# Interface mutations in a minibinder against a PepSY domain-containing protein

A tyrosine on a β-strand, with lysines all around it, marks the binding site on the target, a bacterial PepSY domain-containing protein. All structures and outcomes described here are model predictions, and none comes from an experiment.

Target sequence: MKQLVIGLALLGVASSAYAKKDCTNEPKEKWMQEAEFKKKVEAEGYKITKFKQPGTCYEIYGTNKDGKKVEIYFNPVDGSIVKEK

Starting 94-residue minibinder: SVEEARRRTQQVIGAMEQVKNAVQNAAADDDKPLWALIDHIDKLIDEAQDNQEDENEPKRVLRKLQNFLKKNSKDKAVAAFAKELIAIIKLILQ

Backbone model:
């Protein structure tokens, strides 16, 4: 039986504040186009499994160049990493 | 109180993040049912983040997860992850 190892030890003892997804104050007109952003990120070695636009961020689910599964939030204006989970 | 509501909702968000990470680790790229679960959890996290001062937000998350489980119980992995998350949230709400 593959236990879901999210047992009670992981039950959010980390009561940290969660902020809104906020990566830029720039309007969408200044954001990289989605296709341009994806090309940039893929050129940096990421594989994109899923792309989302939460709040003022570009978000990917995918793998990095080492094959590790990642969830990353980017500034959509310049493609810089804002937060990596 | 507002602070207690925020703390409880932050605990629920934390649980959702942990289960989502487990789902992502289990999901093949083309596993539509598991990616639908990830999408649903992301939606719930976003809503919970926007409603941290609402005392009812944890119960609303629980209700939405139970409804999702009811509609998606045919996939055994989806059901197992959803049931575990539901159980964790119920413990937080005790």

In the starting complex, binder helices 1 and 2 meet over this tyrosine, target Tyr61. Binder Gln24, Trp35 and Ile38 lie against it, while binder Lys20 and Asp42 hydrogen-bond to it. Each variant is compared with the parent sequence, the best design up to that point, and its mutations are kept only if it improves on that parent.

## Glu17→Thr/Ala22→Ile

This variant shows greatly reduced predicted binding. In helix 1, Glu17 forms a salt bridge with target Lys85, whereas Ala22 has no stable contact. The variant cannot be placed reliably on the target. Loss of the charge pair may be responsible, but the mutations are not tested separately.

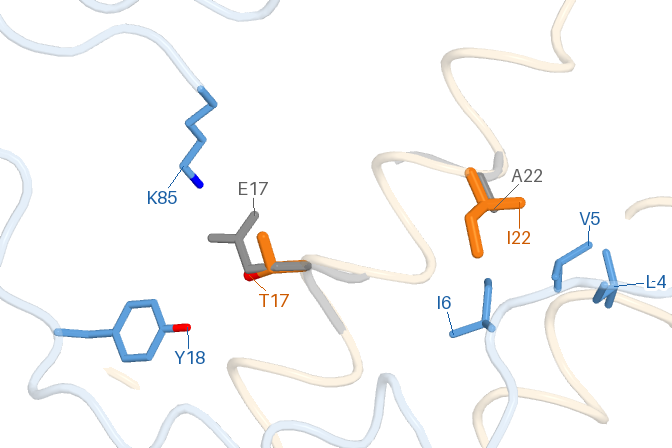
Glu17→Thr/Ala22→Ile overlaid on the parent pose near target Tyr18 and Lys85, with old side chains gray, new ones orange and target residues blue. Throughout, dashed lines are the polar contacts of just the one model drawn; only those that persist from model to model count as bonds in the text.

## Gln49→Arg

Against the parent sequence, Gln49→Arg is predicted to bind worse. Gln49 in helix 2 has no persistent partner in the starting design. In a shifted pose, arginine reaches target Ala17 but brings its positive charge near target Lys21 and Lys85, so repulsion plausibly outweighs the added contact.

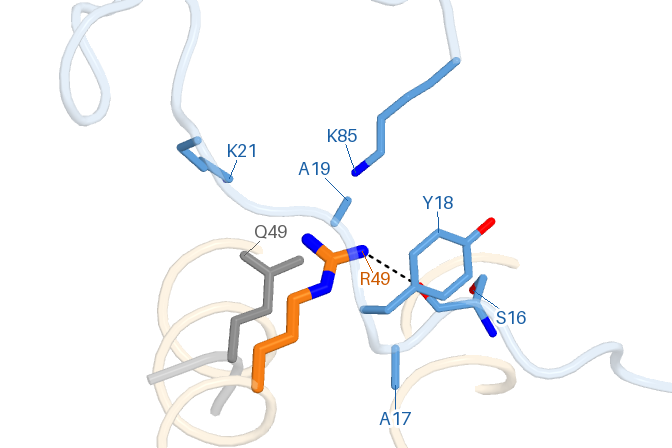
Gln49→Arg with target Ala17, Lys21 and Lys85.

## Gln24→Leu

Gln24→Leu and the parent sequence are expected to bind about equally. The pose moves, but this helix 1 position keeps its contact with target Tyr61 and its backbone hydrogen bond to target Lys69. Glutamine's hydrogen bond to the backbone of target Val70 disappears, apparently at little net cost.

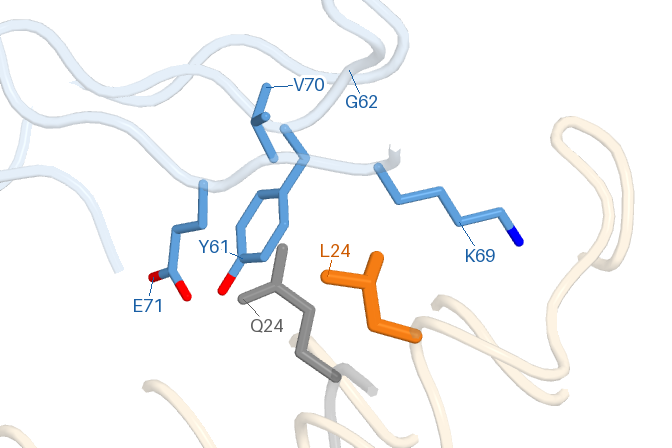
Gln24→Leu with target Tyr61, Lys69 and Val70.

## Gln24→Phe

With Gln24→Phe, predicted binding improves. Phenylalanine preserves the backbone hydrogen bond to target Lys69 and extends the packing from target Tyr61 to Lys69 and Val70. A flat ring seems to cover this stretch of sheet better than glutamine or leucine does. Phe24 is carried forward.

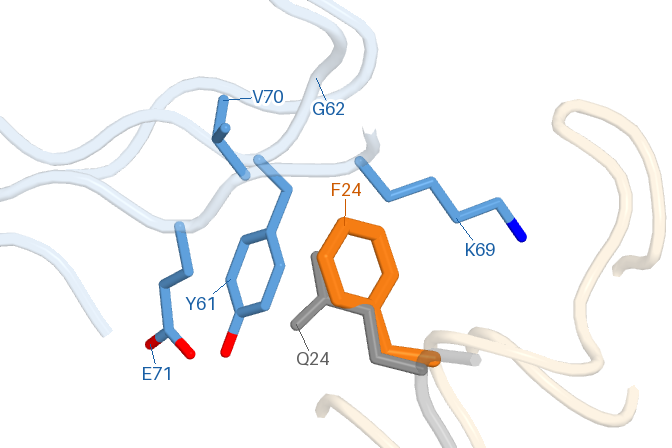
Gln24→Phe with target Tyr61, Lys69 and Val70.

## Phe24→His

Versus the new parent sequence, Phe24→His is predicted to be an equally good binder. Histidine makes the same contacts, although a change in pose puts binder Glu17 near the like charge of target Glu71. The tie suggests that ring shape matters more here than hydrophobicity. Phe24 stays.

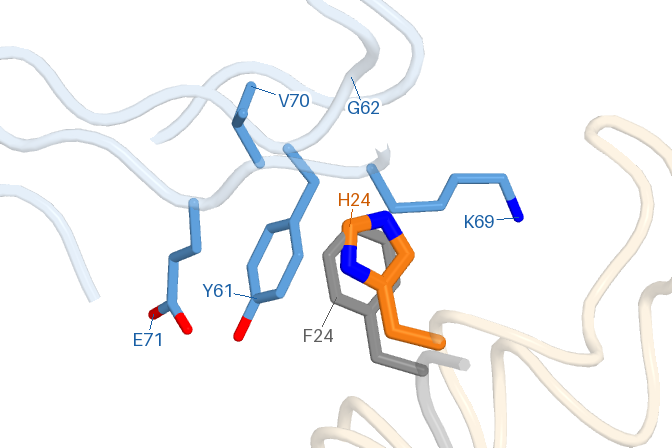
Phe24→His with target Tyr61, Lys69 and Val70.

## Asp29→His

The Asp29→His variant shows a large drop in computed binding. In the parent, this loop aspartate forms a salt bridge with target Lys47 and sits against target Thr49, to which it hydrogen-bonds. Histidine yields no dependable pose, probably because a bulkier, mostly neutral ring cannot replace the carboxylate.

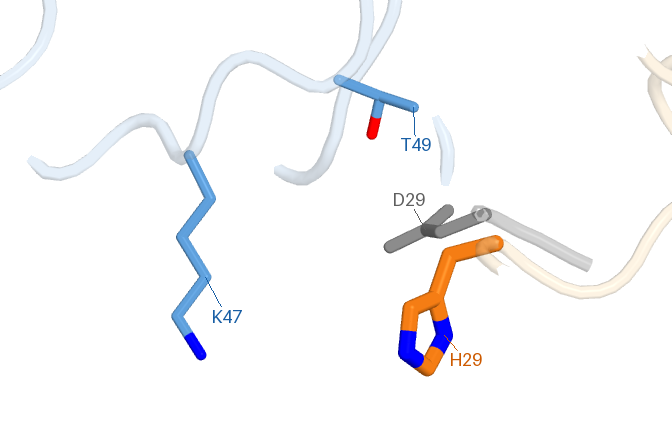
Asp29→His with target Lys47 and Thr49.

## Gln10→Tyr

Relative to the parent sequence, Gln10→Tyr is modelled as equivalent. Gln10 in helix 1 only grazes target Ser16 and Tyr18. Tyrosine settles against target Tyr18 as the pose adjusts, but the added contact brings no evident benefit.

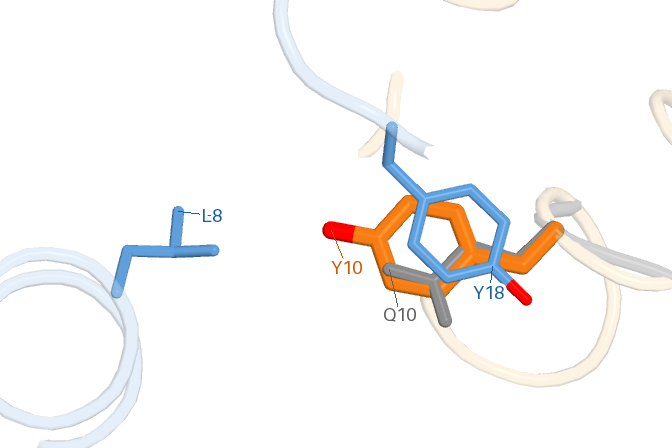
Gln10→Tyr with target Leu8 and Tyr18, the parent overlaid on the new pose.

## Lys32→Pro

Lys32→Pro and the parent sequence have about the same predicted binding. Neither residue engages the target. The position lies near the start of helix 2, where proline is generally easier to accommodate than in mid-helix.

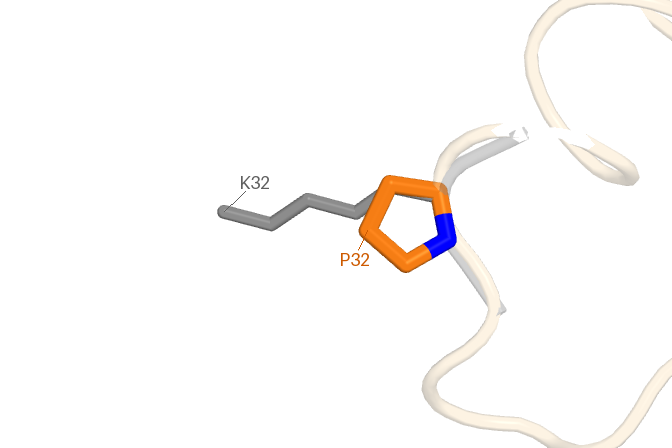
Lys32→Pro with the parent overlaid on the new pose and no target residue close enough to draw.

## Ile38→Leu/Ile88→Val

With Ile38→Leu/Ile88→Val, predicted binding deteriorates sharply. Leu38 in helix 2 still meets target Tyr61, and Val88 in helix 4 brushes target Leu10, where isoleucine had no stable contact. Elsewhere, hydrogen bonds are lost from binder Asp29 to target Thr49 and from binder Gln49 to target Lys21. Altered branching beside the tyrosine may disturb the fit, but the contacts do not fully explain so large a loss.

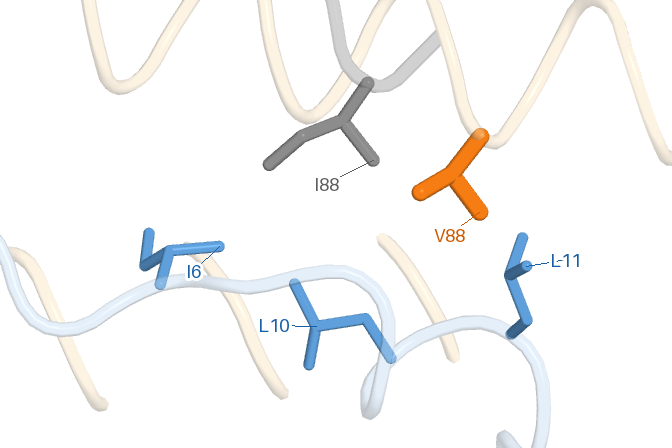
Ile88→Val with target Ile6, Leu10 and Leu11.

## Ile38→Trp/Asp42→Leu

Versus the parent sequence, this variant is predicted to be a far weaker binder. Ile38 rests on target Tyr61. One turn along helix 2, Asp42 hydrogen-bonds to that tyrosine and pairs with target Lys52, despite lying near target Glu59 and Glu71. No reliable pose emerges for the variant, which could reflect crowding by tryptophan, loss of the aspartate's polar contacts, or both.

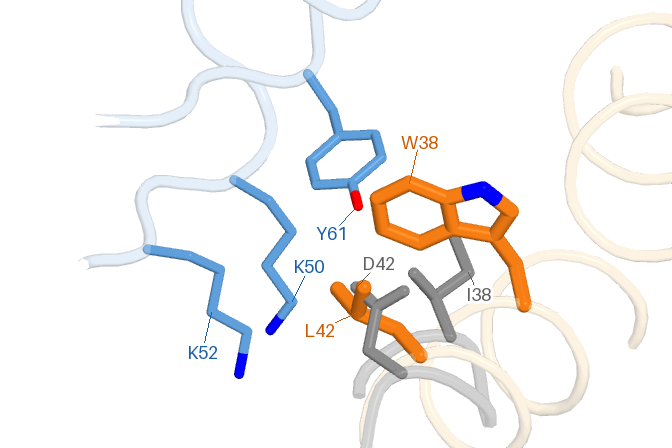
Ile38→Trp/Asp42→Leu with target Lys50, Lys52 and Tyr61.

## Glu17→Trp/Asp29→Tyr

This variant shows much weaker computed binding. Large aromatics replace the acids that pair with target Lys85 and Lys47, and the binder's placement becomes uncertain. The result agrees with the earlier losses involving these positions, although neither mutation's share can be assigned.

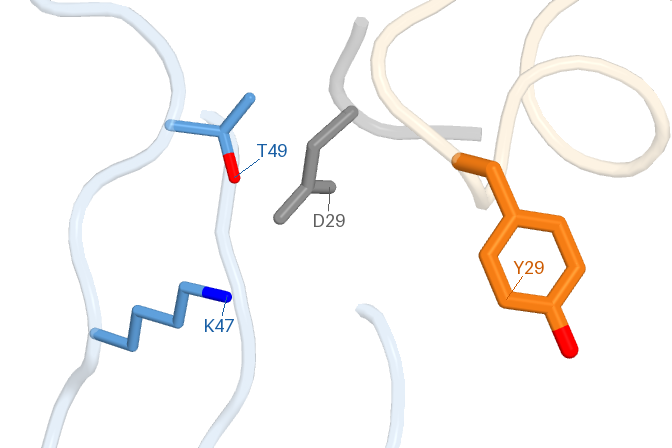
Asp29→Tyr overlaid on the parent pose, with target Lys47 and Thr49.

## Lys20→Leu/Glu84→Leu

Against the parent sequence, this pair is predicted to bind far worse. Binder Lys20 in helix 1 hydrogen-bonds to target Tyr61 and forms a salt bridge with target Glu71, though it lies near target Lys85. Glu84 in helix 4 contacts target Ile6. The variant has no well-defined pose. Leucine cannot supply the lysine's polar bonds, a likely cause that the paired change leaves unproven.

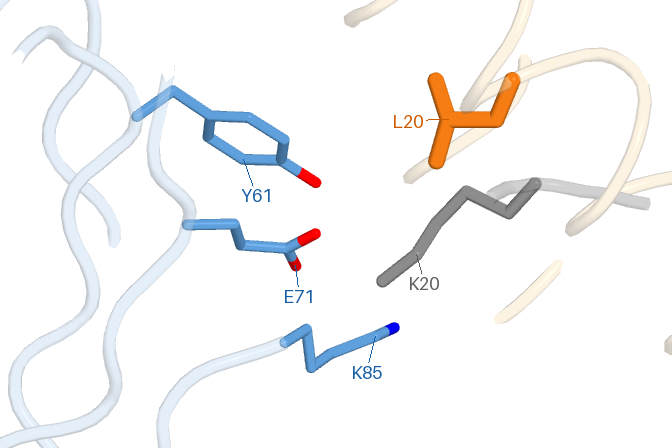
Binder Lys20→Leu with target Tyr61, Glu71 and Lys85.

## Asp46→Pro/Ile88→Val

This variant and the parent sequence are expected to bind similarly. Target Lys21 loses its salt bridge with Asp46 in helix 2 and its hydrogen bond with binder Gln49. Meanwhile, Val88 meets target Ile6 and binder Asp39 gains a salt bridge with target Lys52, which may compensate. Tolerance of Val88 here points tentatively to Leu38 as the cause of the Ile38→Leu/Ile88→Val loss.

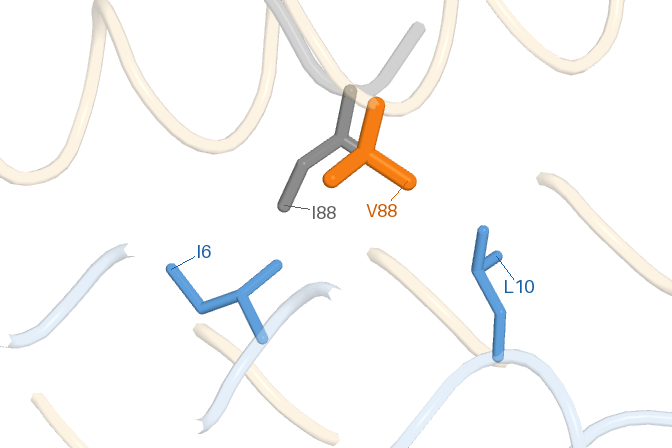
Ile88→Val with target Ile6 and Leu10.

## Gln49→Val

With Gln49→Val, predicted binding holds steady. In the current parent, Gln49 hydrogen-bonds to target Lys21 and the backbone of target Ala19. Valine makes no lasting contact in the shifted pose, which suggests that these bonds contribute little.

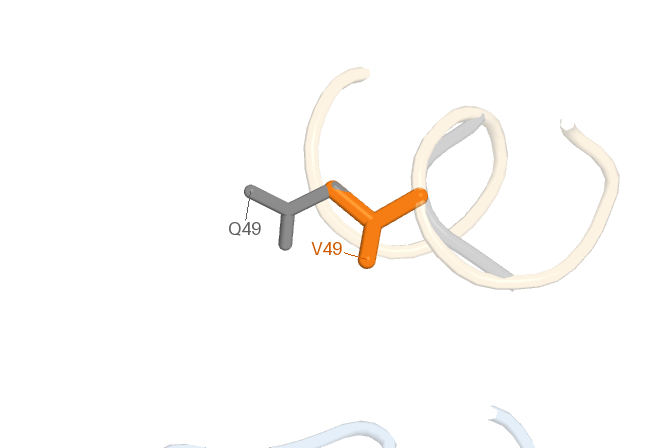
Gln49→Val with the parent overlaid on the new pose and no target residue close enough to draw.

## Asn25→Gln

Versus the parent sequence, Asn25→Gln is predicted to be the stronger binder. This helix 1 position keeps its backbone hydrogen bond to target Lys69 and, with a shift in pose, now also leans against that lysine. The extra methylene may provide the necessary reach. Gln25 joins Phe24 in the parent.

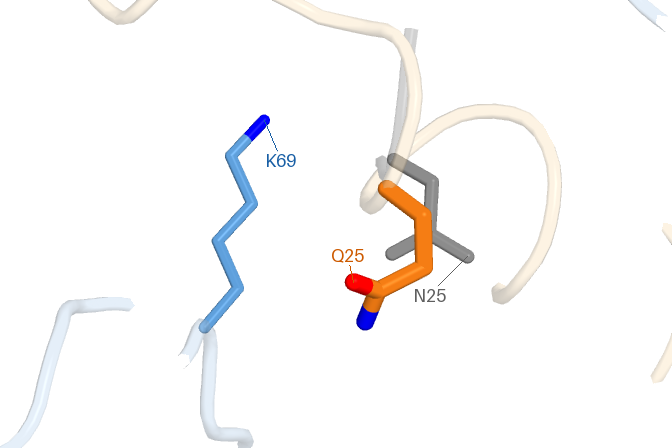
Asn25→Gln with target Lys69.

## Glu57→Ala

The Glu57→Ala variant shows essentially unchanged predicted binding. Neither side chain at this helix 3 position holds a contact with the target, consistent with a charge that the interface does not need.

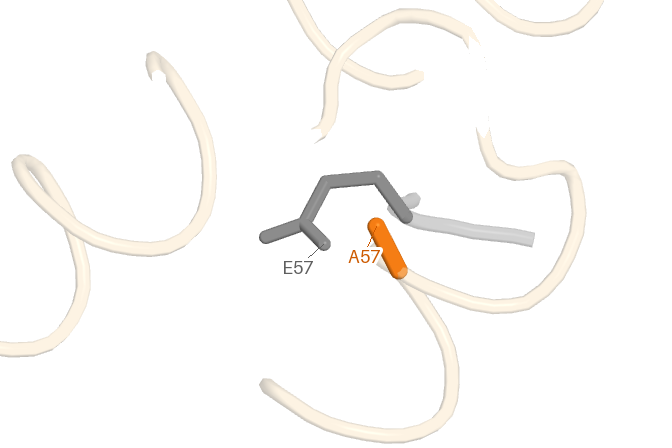
Glu57→Ala, with no target residue close enough to draw.

## Ala28→Pro/Gln49→Leu

Against the parent sequence, this pair is predicted to bind better. Loop position 28 only skims target Lys69, before and after. Gln49 makes glancing contact with target Ala19 and Lys21 in this parent, whereas Leu49 nestles against target Tyr18, Ala19 and Lys20.

As the pose shifts, binder Ile13 and Glu17 close onto target Tyr18, and binder Gln10 hydrogen-bonds to its backbone. The packing of Gln25 against target Lys69 and the salt bridge from Asp46 to target Lys21 are lost. Leucine may suit this target loop because it reaches farther than valine without arginine's charge, and proline may stiffen the binder loop. Neither can be credited alone, and both are kept.

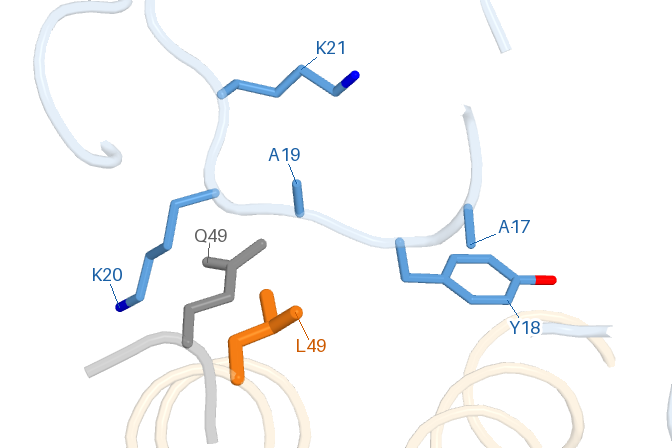
Gln49→Leu with the target loop from Ala17 to Lys21.

## Gln24→Phe/Asn25→Gln/Ala28→Pro/Gln49→Leu

The best design combines these mutations. It is predicted to bind far better than the starting design, and its interface is modelled with confidence.

Final sequence: SVEEARRRTQQVIGAMEQVKNAVFQAAPDDDKPLWALIDHIDKLIDEALDNQEDENEPKRVLRKLQNFLKKNSKDKAVAAFAKELIAIIKLILQ

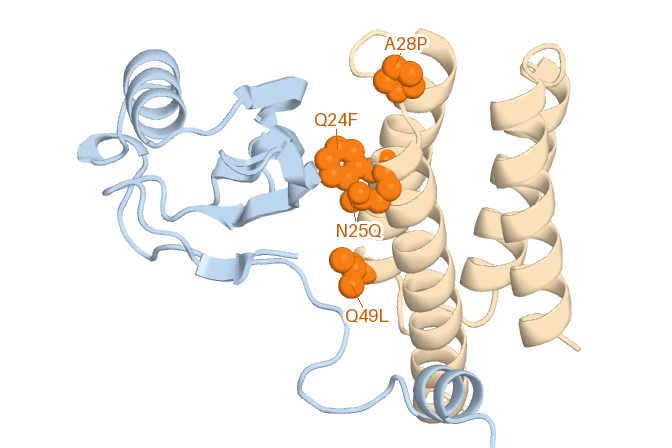
The final complex, with the target pale blue, the binder pale orange and side chains that differ from the start as orange spheres.

## What the target wants from a binder

The predictions favor close packing around target Tyr61, supplied by binder Trp35, Ile38 and a ring at position 24, either phenylalanine or histidine. Binder Lys20 and Asp42 add hydrogen bonds to the tyrosine while pairing with target Glu71 and Lys52, respectively.

Around this core, they favor acids facing lysines. The clearest case is binder Asp29 at target Lys47. Binder Glu17 at target Lys85 is supported only by paired mutations, and binder Asp39 at target Lys50, like Trp35, only by its modelled contacts. At the edges, the preferred residues are glutamine at position 25 and leucine at position 49, the latter together with Pro28.

The predictions argue against positive charge at position 49, replacement of Asp29, and the paired changes that disturb binder Glu17, Lys20, Ile38 or Asp42. The mutations tried at positions 32 and 57, away from the interface, offer no predicted gain.